Editing an antibody Fv against a DUF1905 domain-containing protein

The target is a DUF1905 domain-containing protein, or possibly one domain of it: MEETYRFTSELYRWSERASDTWYFVDVPAEESDEIRDRPRMPRGFGSIRVEATIGGTTWRTSIFPGRERYALPVKRAVREAEGVEPGEPVEVVIRTLD

The starting binder is an antibody Fv: VH: EVQLVESGGGLVQPGGSLRLSCAASGFTFSHFSMNWVRQAPGKGLEWVGQIKNKYEDYTTHYAESVKGRFTISRDDSKNSLYLQMNSLKTEDTAVYYCARYYTDLDDPRSYWGQGTTVTVSS VL: DIVMTQTPLSLSVTPGQPASISCKSSQSLVDSLGFTALNWVLQKPGQSPQRLIYEASTRDSGVPDRFSGSGSGTDFTLKISRVEAEDVGVYYCMQDRKGFTFGQGTKLEIK

Computed backbone of the complex, before any changes:
């Protein structure tokens, strides 16, 4: 489907706050440009609702704009269920929700 | 479900030492940074320090008021957090809380133990 | 390094009436992703602290919708639309942008 994007990106920690670390994969630049260019109703901070899948786990979340790439947060339950660790390449499917 | 239980509080003289423990259960302990927060009698909350999770190499951070005197450590195999307090002062008298303060987008909860009381008095 | 200043430090409210607590930070609490590192914590009498609000305006699970947080940058407000007896306690704002810093606390009492 045109609103579905498949990619592999490294899981990484984001630790710019004193609280615990957030974990993300980036949506690659080409896919990010395609997502950014679709018309949508604006949301706060430019976030976009998605359904994400890693391995056998599917969940709903938002992707957040960066300079060139959206960032997809990967919640703890998904990381534990799929055994993914920071530094590993992760195969991801996202489907944008309008 | 998530439980944090502090222990090791007590009465100690100025200049003395004390080690606090926090037993954690109900979550994958090694995945979370852990904090110590204290509250002096009749006063507000004060952050004491933090030890990061395994993905951030267990680095530690301390409030200025305790640097050089307090050491935070953890043993992930025992689901335990520790606070070693040396060169204690009367102003260290407080209830000490173990806290998992977390802002993960999918599990954004904070959990606090019941606290353990440290009294530093001659 | 970030100083958090709360006003008022004490608040006495008739049940059913609104309450408002202000918190100001000495530096912006907005991070590089646009999130705001401002939290509201309640300590009820004889209990451990509990978070009510994170990200300036997002309620923790189980927190009644009569609690609302607002603000951005350096100026923040916690509002309780209708105060109930179980809302008594000390409310702290807390930043987690750089280290952890609590405001002085606001004691809420029922008239």
């Amino acid at each position: 489907m045109e609103e579905t994007y498949r990619f592999t990106s490294e899981l990484y920690r984001w630790s710019e706050r004193a609280s615990d670390t957030w974990y993300f994969v980036d949506v690659p630049a080409e896919e990010s440009d395609e997502i950014r260019d679709r018309p949508r109703m604006p949301r706060g901070f430019g976030s976009i609702r998605v359904e994400a899948t890693i391995g056998g786990t599917t969940w709903r979340t938002s992707i957040f704009p960066g300079r060139e790439r959206y960032a997809l947060p990967v919640k703890r339950a998904v990381r534990e269920a799929e055994g993914v660790e920071p530094g590993e390449p992760v195969e991801v499917v996202i489907r944008t929700l309008d | 479900e998530v439980q944090l239980v502090e222990s090791g509080g007590g009465l100690v003289q100025p200049g003395g030492s004390l080690r606090l423990s926090c037993a954690a259960s109900g979550f994958t302990f090694s995945h979370f940074s852990m904090n110590w927060v204290r509250q002096a009698p009749g006063k507000g909350l004060e952050w004491v320090g933090q030890i990061k999770n395994k993905y951030e190499d267990y680095t530690t951070h301390y409030a200025e008021s305790v640097k050089g005197r307090f050491t935070i450590s953890r043993d992930d195999s025992k689901n335990s957090l520790y606070l070693q307090m040396n060169s204690l002062k009367t102003e260290d008298t407080a209830v000490y809380y173990c806290a998992r303060y977390y802002t993960d987008l999918d599990d954004p909860r904070s959990y606090w133990g019941q606290g353990t009381t440290v009294t530093v008095s001659s | 390094d970030i100083v958090m200043t709360q006003t008022p430090l004490s608040l006495s409210v008739t049940p059913g009436q609104p309450a408002s607590i202000s918190c100001k930070s000495s530096q912006s609490l907005v991070d590089s992703l646009g999130f705001t590192a401002l939290n509201w914590v309640l300590q009820k009498p004889g209990q451990s602290p509990q978070r009510l609000i994170y990200e300036a305006s997002t309620r923790d699970s189980g927190v009644p919708d009569r609690f609302s947080g607002s603000g951005s940058g350096t100026d923040f407000t916690l509002k309780i639309s209708r105060v109930e007896a179980e809302d008594v306690g000390v409310y702290y704002c807390m930043q987690d942008r750089k280290g952890f810093t609590f405001g002085q606390g606001t004691k809420l009492e029922i008239k």

The site centers on a target loop running from Ser15 to Thr21. Beside it lie the aromatic strand residues Trp14, Trp22, Phe24 and Phe64, with Lys75 and Arg76 farther along the site. Binder residues carry H: or L: for heavy or light chain, target residues have no prefix, and numbering is sequential along each chain. All structures and outcomes here are computed rather than measured, so real binding may differ.

Each design is compared with the template, the best design so far. We begin with L:Arg97→Lys in CDR-L3, where the arginine only brushes Glu16, Arg17 and Ala18. Predicted binding is about the same, and the template stays. Lysine keeps the charge and the same faint contacts, so the target probably sees little difference.

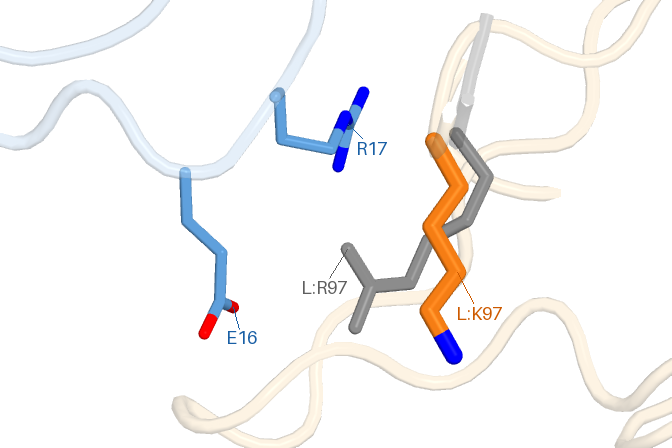
L:Arg97→Lys beside Glu16 and Arg17, with the old side chain in gray, the new one in orange and target residues in blue. Here and below, any dashes link polar atoms that lie close in one sampled model; the discussion ignores those that don't recur across predictions.

L:Thr36→Lys changes a CDR-L1 residue that grazes Arg17. This leaves predicted binding essentially unchanged, and the edit is not kept. Lysine hardly reaches Arg17 either, which may be why the added positive charge is tolerated.

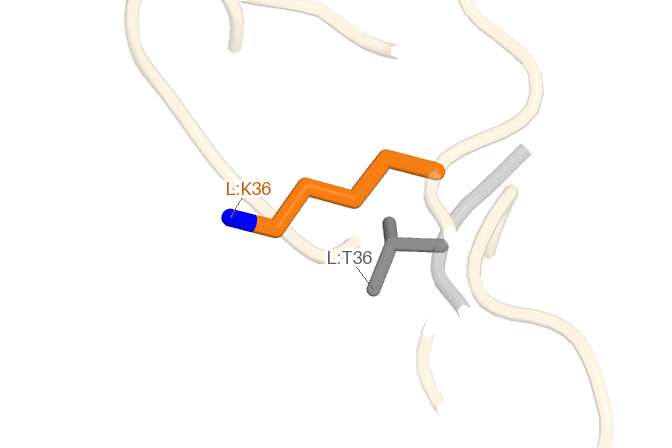
L:Thr36→Lys, with no target residue close enough to be drawn.

Also in CDR-L1, L:Asp31→Leu replaces an aspartate that rests against Trp14 and Arg17 and forms a salt bridge with the latter. Predicted binding is stronger, and this design becomes the template. Leucine gives up the salt bridge but lies against Trp14, Glu16 and Arg17. Nearby, L:Leu33 reaches Ala71 and L:Phe35 reaches Trp14, although some contacts elsewhere drop out. A nonpolar side chain plausibly suits the tryptophan ring better, and it removes a negative charge near Glu16.

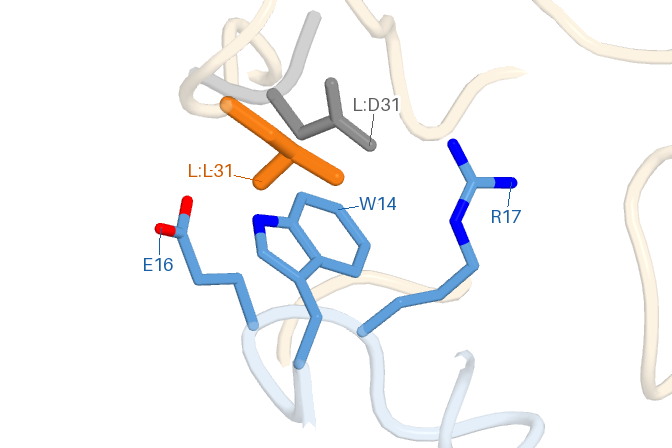
L:Asp31→Leu with Trp14, Glu16 and Arg17.

H:Leu105→Arg puts a charge in CDR-H3, where leucine sits against Trp22, Phe24, Phe64 and Pro73. The design comes out level with the template in predicted binding, so leucine stays. Arginine only skims Trp22 and Phe64, while H:Phe32 picks up Arg76 and H:Tyr101 picks up Ser19. Those gains may compensate, but the contacts do not clearly explain why the lost packing costs so little.

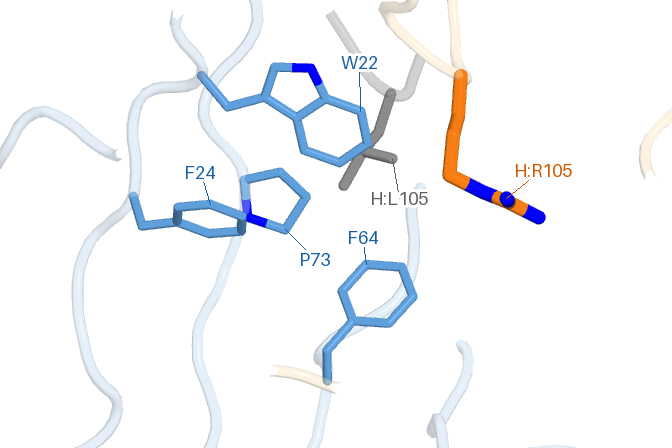
H:Leu105→Arg with Trp22, Phe24, Phe64 and Pro73.

In CDR-L3, L:Asp96→Trp replaces a residue that forms a salt bridge with Arg17, a backbone hydrogen bond with Ala18 and a hydrogen bond with Ser19. Predicted binding is far weaker, and the edit is dropped. Tryptophan leans on Trp14, Ser19 and Trp22 but makes none of those polar bonds, and the salt bridge from L:Glu55 to Arg17 goes too. The loop seems to need a small, acidic partner here, and extra nonpolar surface is no substitute.

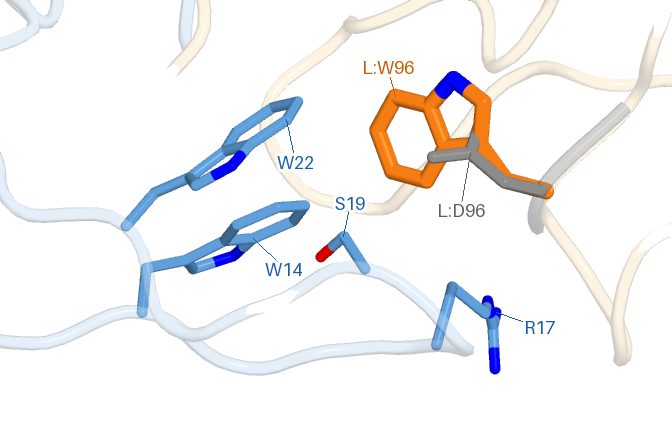
L:Asp96→Trp with Trp14, Arg17, Ser19 and Trp22, the old binder laid onto the new pose.

H:Asp104→Ile alters a CDR-H3 residue that, in the template, has only a glancing contact with Trp22. The result is weaker predicted binding, so aspartate remains. Isoleucine engages Trp22 no more closely, and L:Leu31 loses its contact with Glu16. Direct contacts say little here, but the aspartate pairs with Arg79 in the starting design, so its charge may suit this basic part of the target.

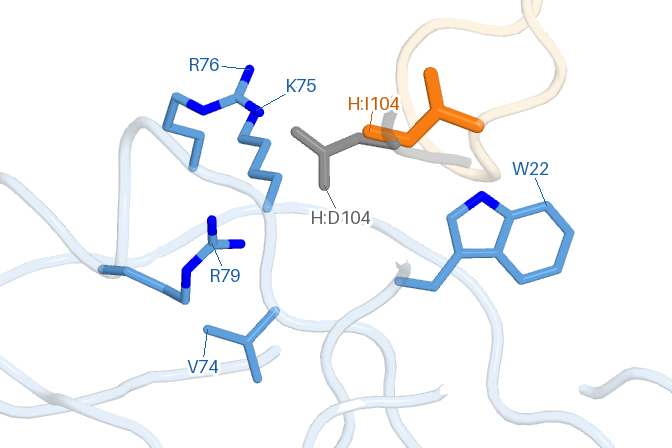
H:Asp104→Ile with Trp22, Val74, Lys75, Arg76 and Arg79.

Back in CDR-L1, L:Phe35→Leu exchanges a ring that lies against Trp14, Trp22 and Phe64. Predicted binding weakens, and the template keeps phenylalanine. Leucine touches the same residues, though L:Leu31 again slips off Glu16. A broad, flat ring probably fits among these aromatic side chains better than a smaller, branched group does.

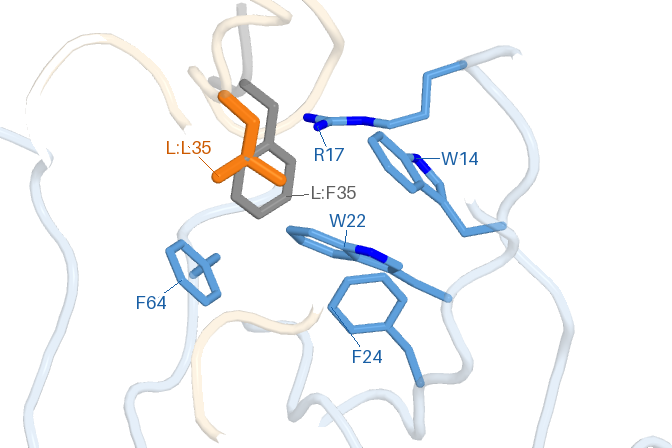
L:Phe35→Leu among Trp14, Trp22, Phe24 and Phe64.

H:Tyr55→Pro is in CDR-H2, where the template's tyrosine just reaches Arg13 and Tyr23. With this edit predicted binding is stronger, and proline joins L:Leu31 in the template. The backbone at this position now forms a hydrogen bond with Arg13, while H:Leu105 loses touch with Phe64. Proline restricts backbone motion, so it may hold the loop in a shape that offers its carbonyl to the arginine.

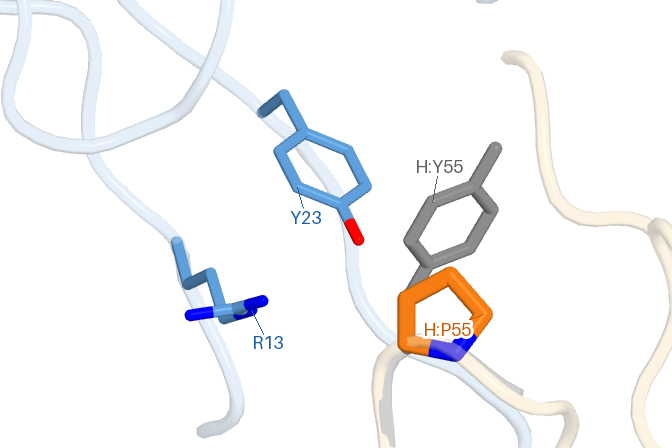
H:Tyr55→Pro beside Arg13 and Tyr23.

L:Ser32→Ala edits a CDR-L1 serine that hydrogen-bonds to Trp14 and Glu16 through its side chain, and to Glu16 through its backbone. Binding is predicted to be weaker, and serine stays. Alanine retains only the backbone bond. The missing hydroxyl is the likely cause, and a new hydrogen bond from H:Tyr102 to Arg17 apparently does not make up for it.

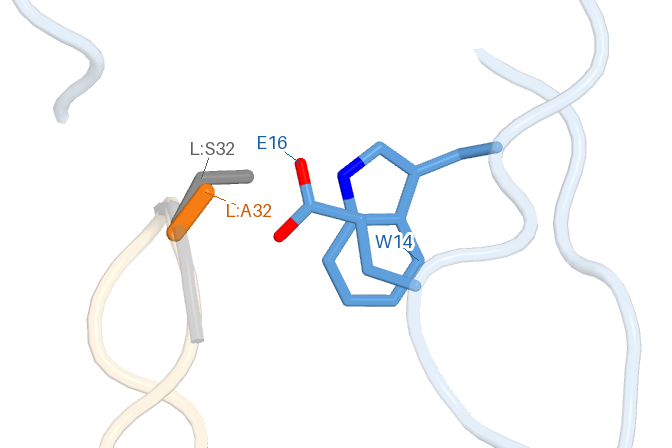
L:Ser32→Ala beside Trp14 and Glu16.

L:Lys98→Trp brings a large ring to a CDR-L3 position in light contact with Ala18. There is no real change in predicted binding, and the template stands. Tryptophan finds no consistent partner on the target, though H:Thr103 gains a hydrogen bond to Asp20. This position probably lies too far toward the rim to matter much.

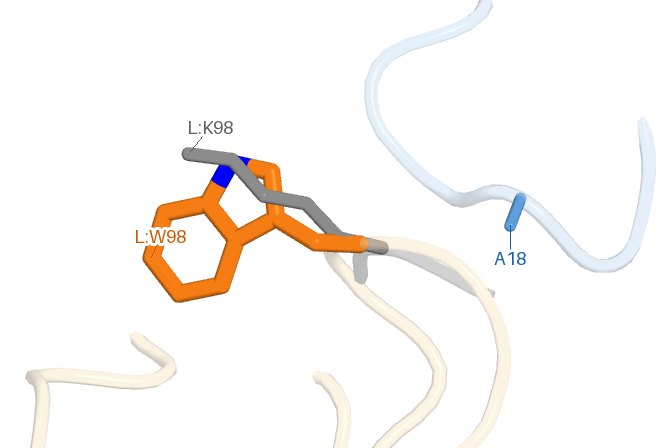
L:Lys98→Trp near Ala18.

L:Phe35→Leu comes up again, now on the template carrying H:Pro55, where the ring touches Phe24 as well as Trp14, Trp22 and Phe64. Once more predicted binding is weaker, and the edit is set aside. Leucine misses Phe24 while keeping the other contacts. The same outcome on two templates supports the idea that this patch prefers an aromatic ring.

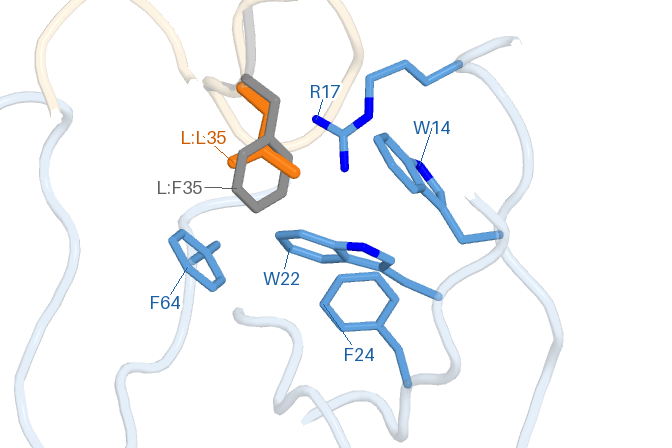
L:Phe35→Leu with Trp14, Arg17, Trp22, Phe24 and Phe64.

L:Leu31→Asp restores the starting residue where leucine lies against Trp14, Glu16 and Arg17. Predicted binding becomes far weaker, so leucine is retained. The salt bridge to Arg17 returns and a few contacts appear elsewhere, but the CDR-L1 neighbors lose ground: L:Ser32 gives up its backbone bond to Glu16, L:Leu33 leaves Ala71 and L:Phe35 leaves Trp14. Seen in both directions, the swap suggests that leucine helps seat the whole loop, and that this is worth more than the salt bridge.

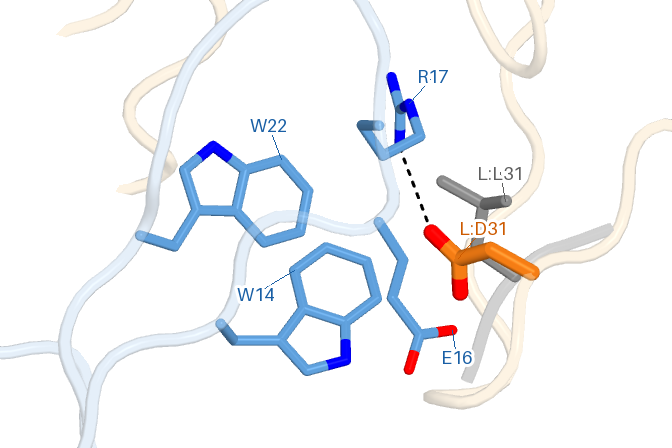
L:Leu31→Asp with Trp14, Glu16, Arg17 and Trp22.

H:Tyr101→Trp enlarges a CDR-H3 ring that scarcely meets Ser19. Predicted binding holds steady, and tyrosine stays. Tryptophan is just as loosely engaged, although H:Gln50 gains a hydrogen bond to the Ser19 backbone. The larger ring seems to find nothing more to cover.

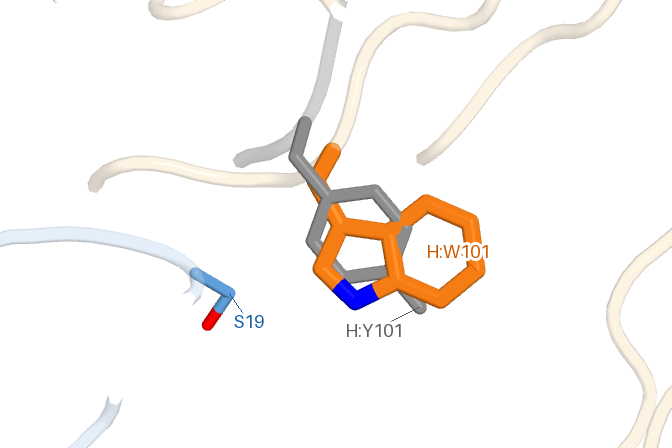
H:Tyr101→Trp near Ser19.

L:Leu33→Ile swaps in an isomer at a CDR-L1 position that contacts Trp14, Phe24 and Ala71. This design shows weaker predicted binding and is not carried forward. Isoleucine has the same partners, so the contacts do not explain the result. Branching closer to the backbone may make it a poorer fit for this surface.

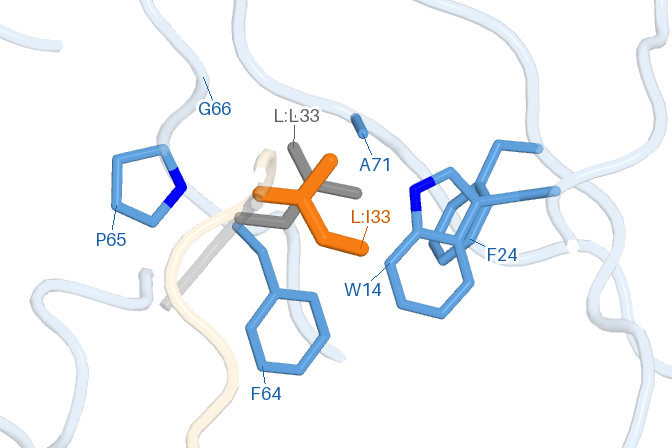
L:Leu33→Ile with Trp14, Phe24, Phe64 and Ala71.

H:Tyr102→Thr + L:Leu33→Phe changes both chains at once. The CDR-H3 tyrosine rests on Trp22, and the CDR-L1 leucine on Trp14, Phe24 and Ala71. Predicted binding is far stronger, and both edits enter the template. L:Phe33 keeps leucine's partners and extends to Phe64 and Gly66. H:Thr102 hydrogen-bonds to Asp20, as its neighbor H:Thr103 now does, while the losses include the bond from L:Ser32 to Trp14. Fuller coverage of the aromatic patch and a closer polar fit to the loop could each contribute, but neither edit appears alone, so the credit cannot be divided.

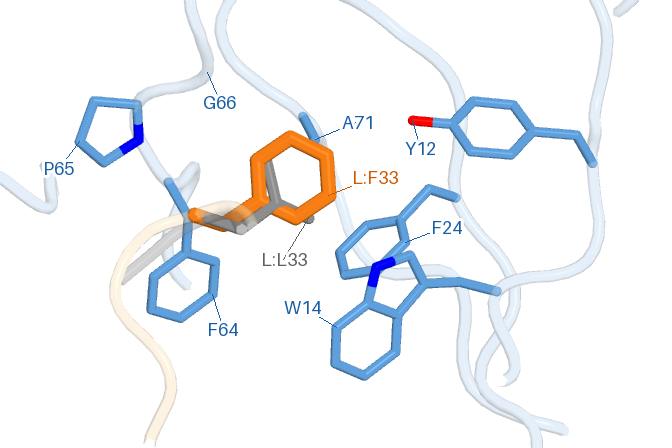
L:Leu33→Phe with Trp14, Phe24, Phe64, Gly66 and Ala71.

That design is the best of the series, with far stronger predicted binding than the start. It carries H:Tyr55→Pro + H:Tyr102→Thr + L:Asp31→Leu + L:Leu33→Phe, and its interface is modelled with confidence.

Its sequence is: VH: EVQLVESGGGLVQPGGSLRLSCAASGFTFSHFSMNWVRQAPGKGLEWVGQIKNKPEDYTTHYAESVKGRFTISRDDSKNSLYLQMNSLKTEDTAVYYCARYTTDLDDPRSYWGQGTTVTVSS VL: DIVMTQTPLSLSVTPGQPASISCKSSQSLVLSFGFTALNWVLQKPGQSPQRLIYEASTRDSGVPDRFSGSGSGTDFTLKISRVEAEDVGVYYCMQDRKGFTFGQGTKLEIK

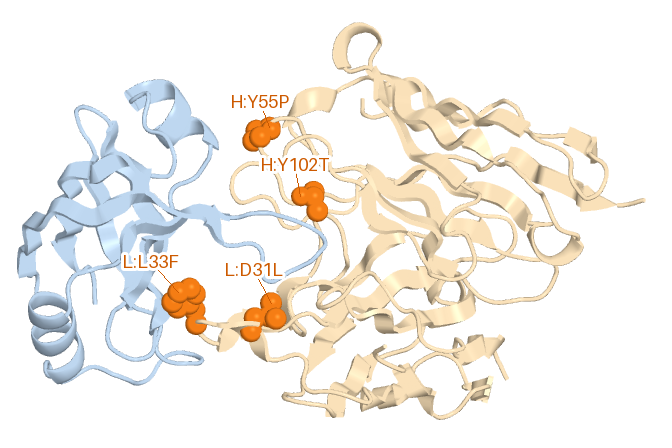
The whole final complex, with the target in pale blue, the binder in pale orange and the side chains that differ from the start as orange spheres.

Against this target, the predictions favor nonpolar cover for the patch around Trp14, Trp22, Phe24 and Phe64. CDR-L1 supplies it with leucine at L:31, an aromatic ring at L:35 and phenylalanine at L:33, the last seen only together with H:Thr102. For the target's loop they favor small polar partners: L:Ser32 for Glu16, L:Asp96 for Arg17 through Ser19 and, on less direct evidence, threonines at H:102 and H:103 for Asp20. They also favor proline at H:55, whose backbone meets Arg13, and aspartate at H:104, which pairs with Arg76 in the final design.

The predictions argue against aspartate at L:31 despite its salt bridge, a bulky ring at L:96, alanine at L:32, leucine at L:35, and isoleucine at L:33 or H:104. The edits tried at the lightly engaged positions L:36, L:97, L:98 and H:101 make little difference, and neither does arginine at the more closely packed H:105.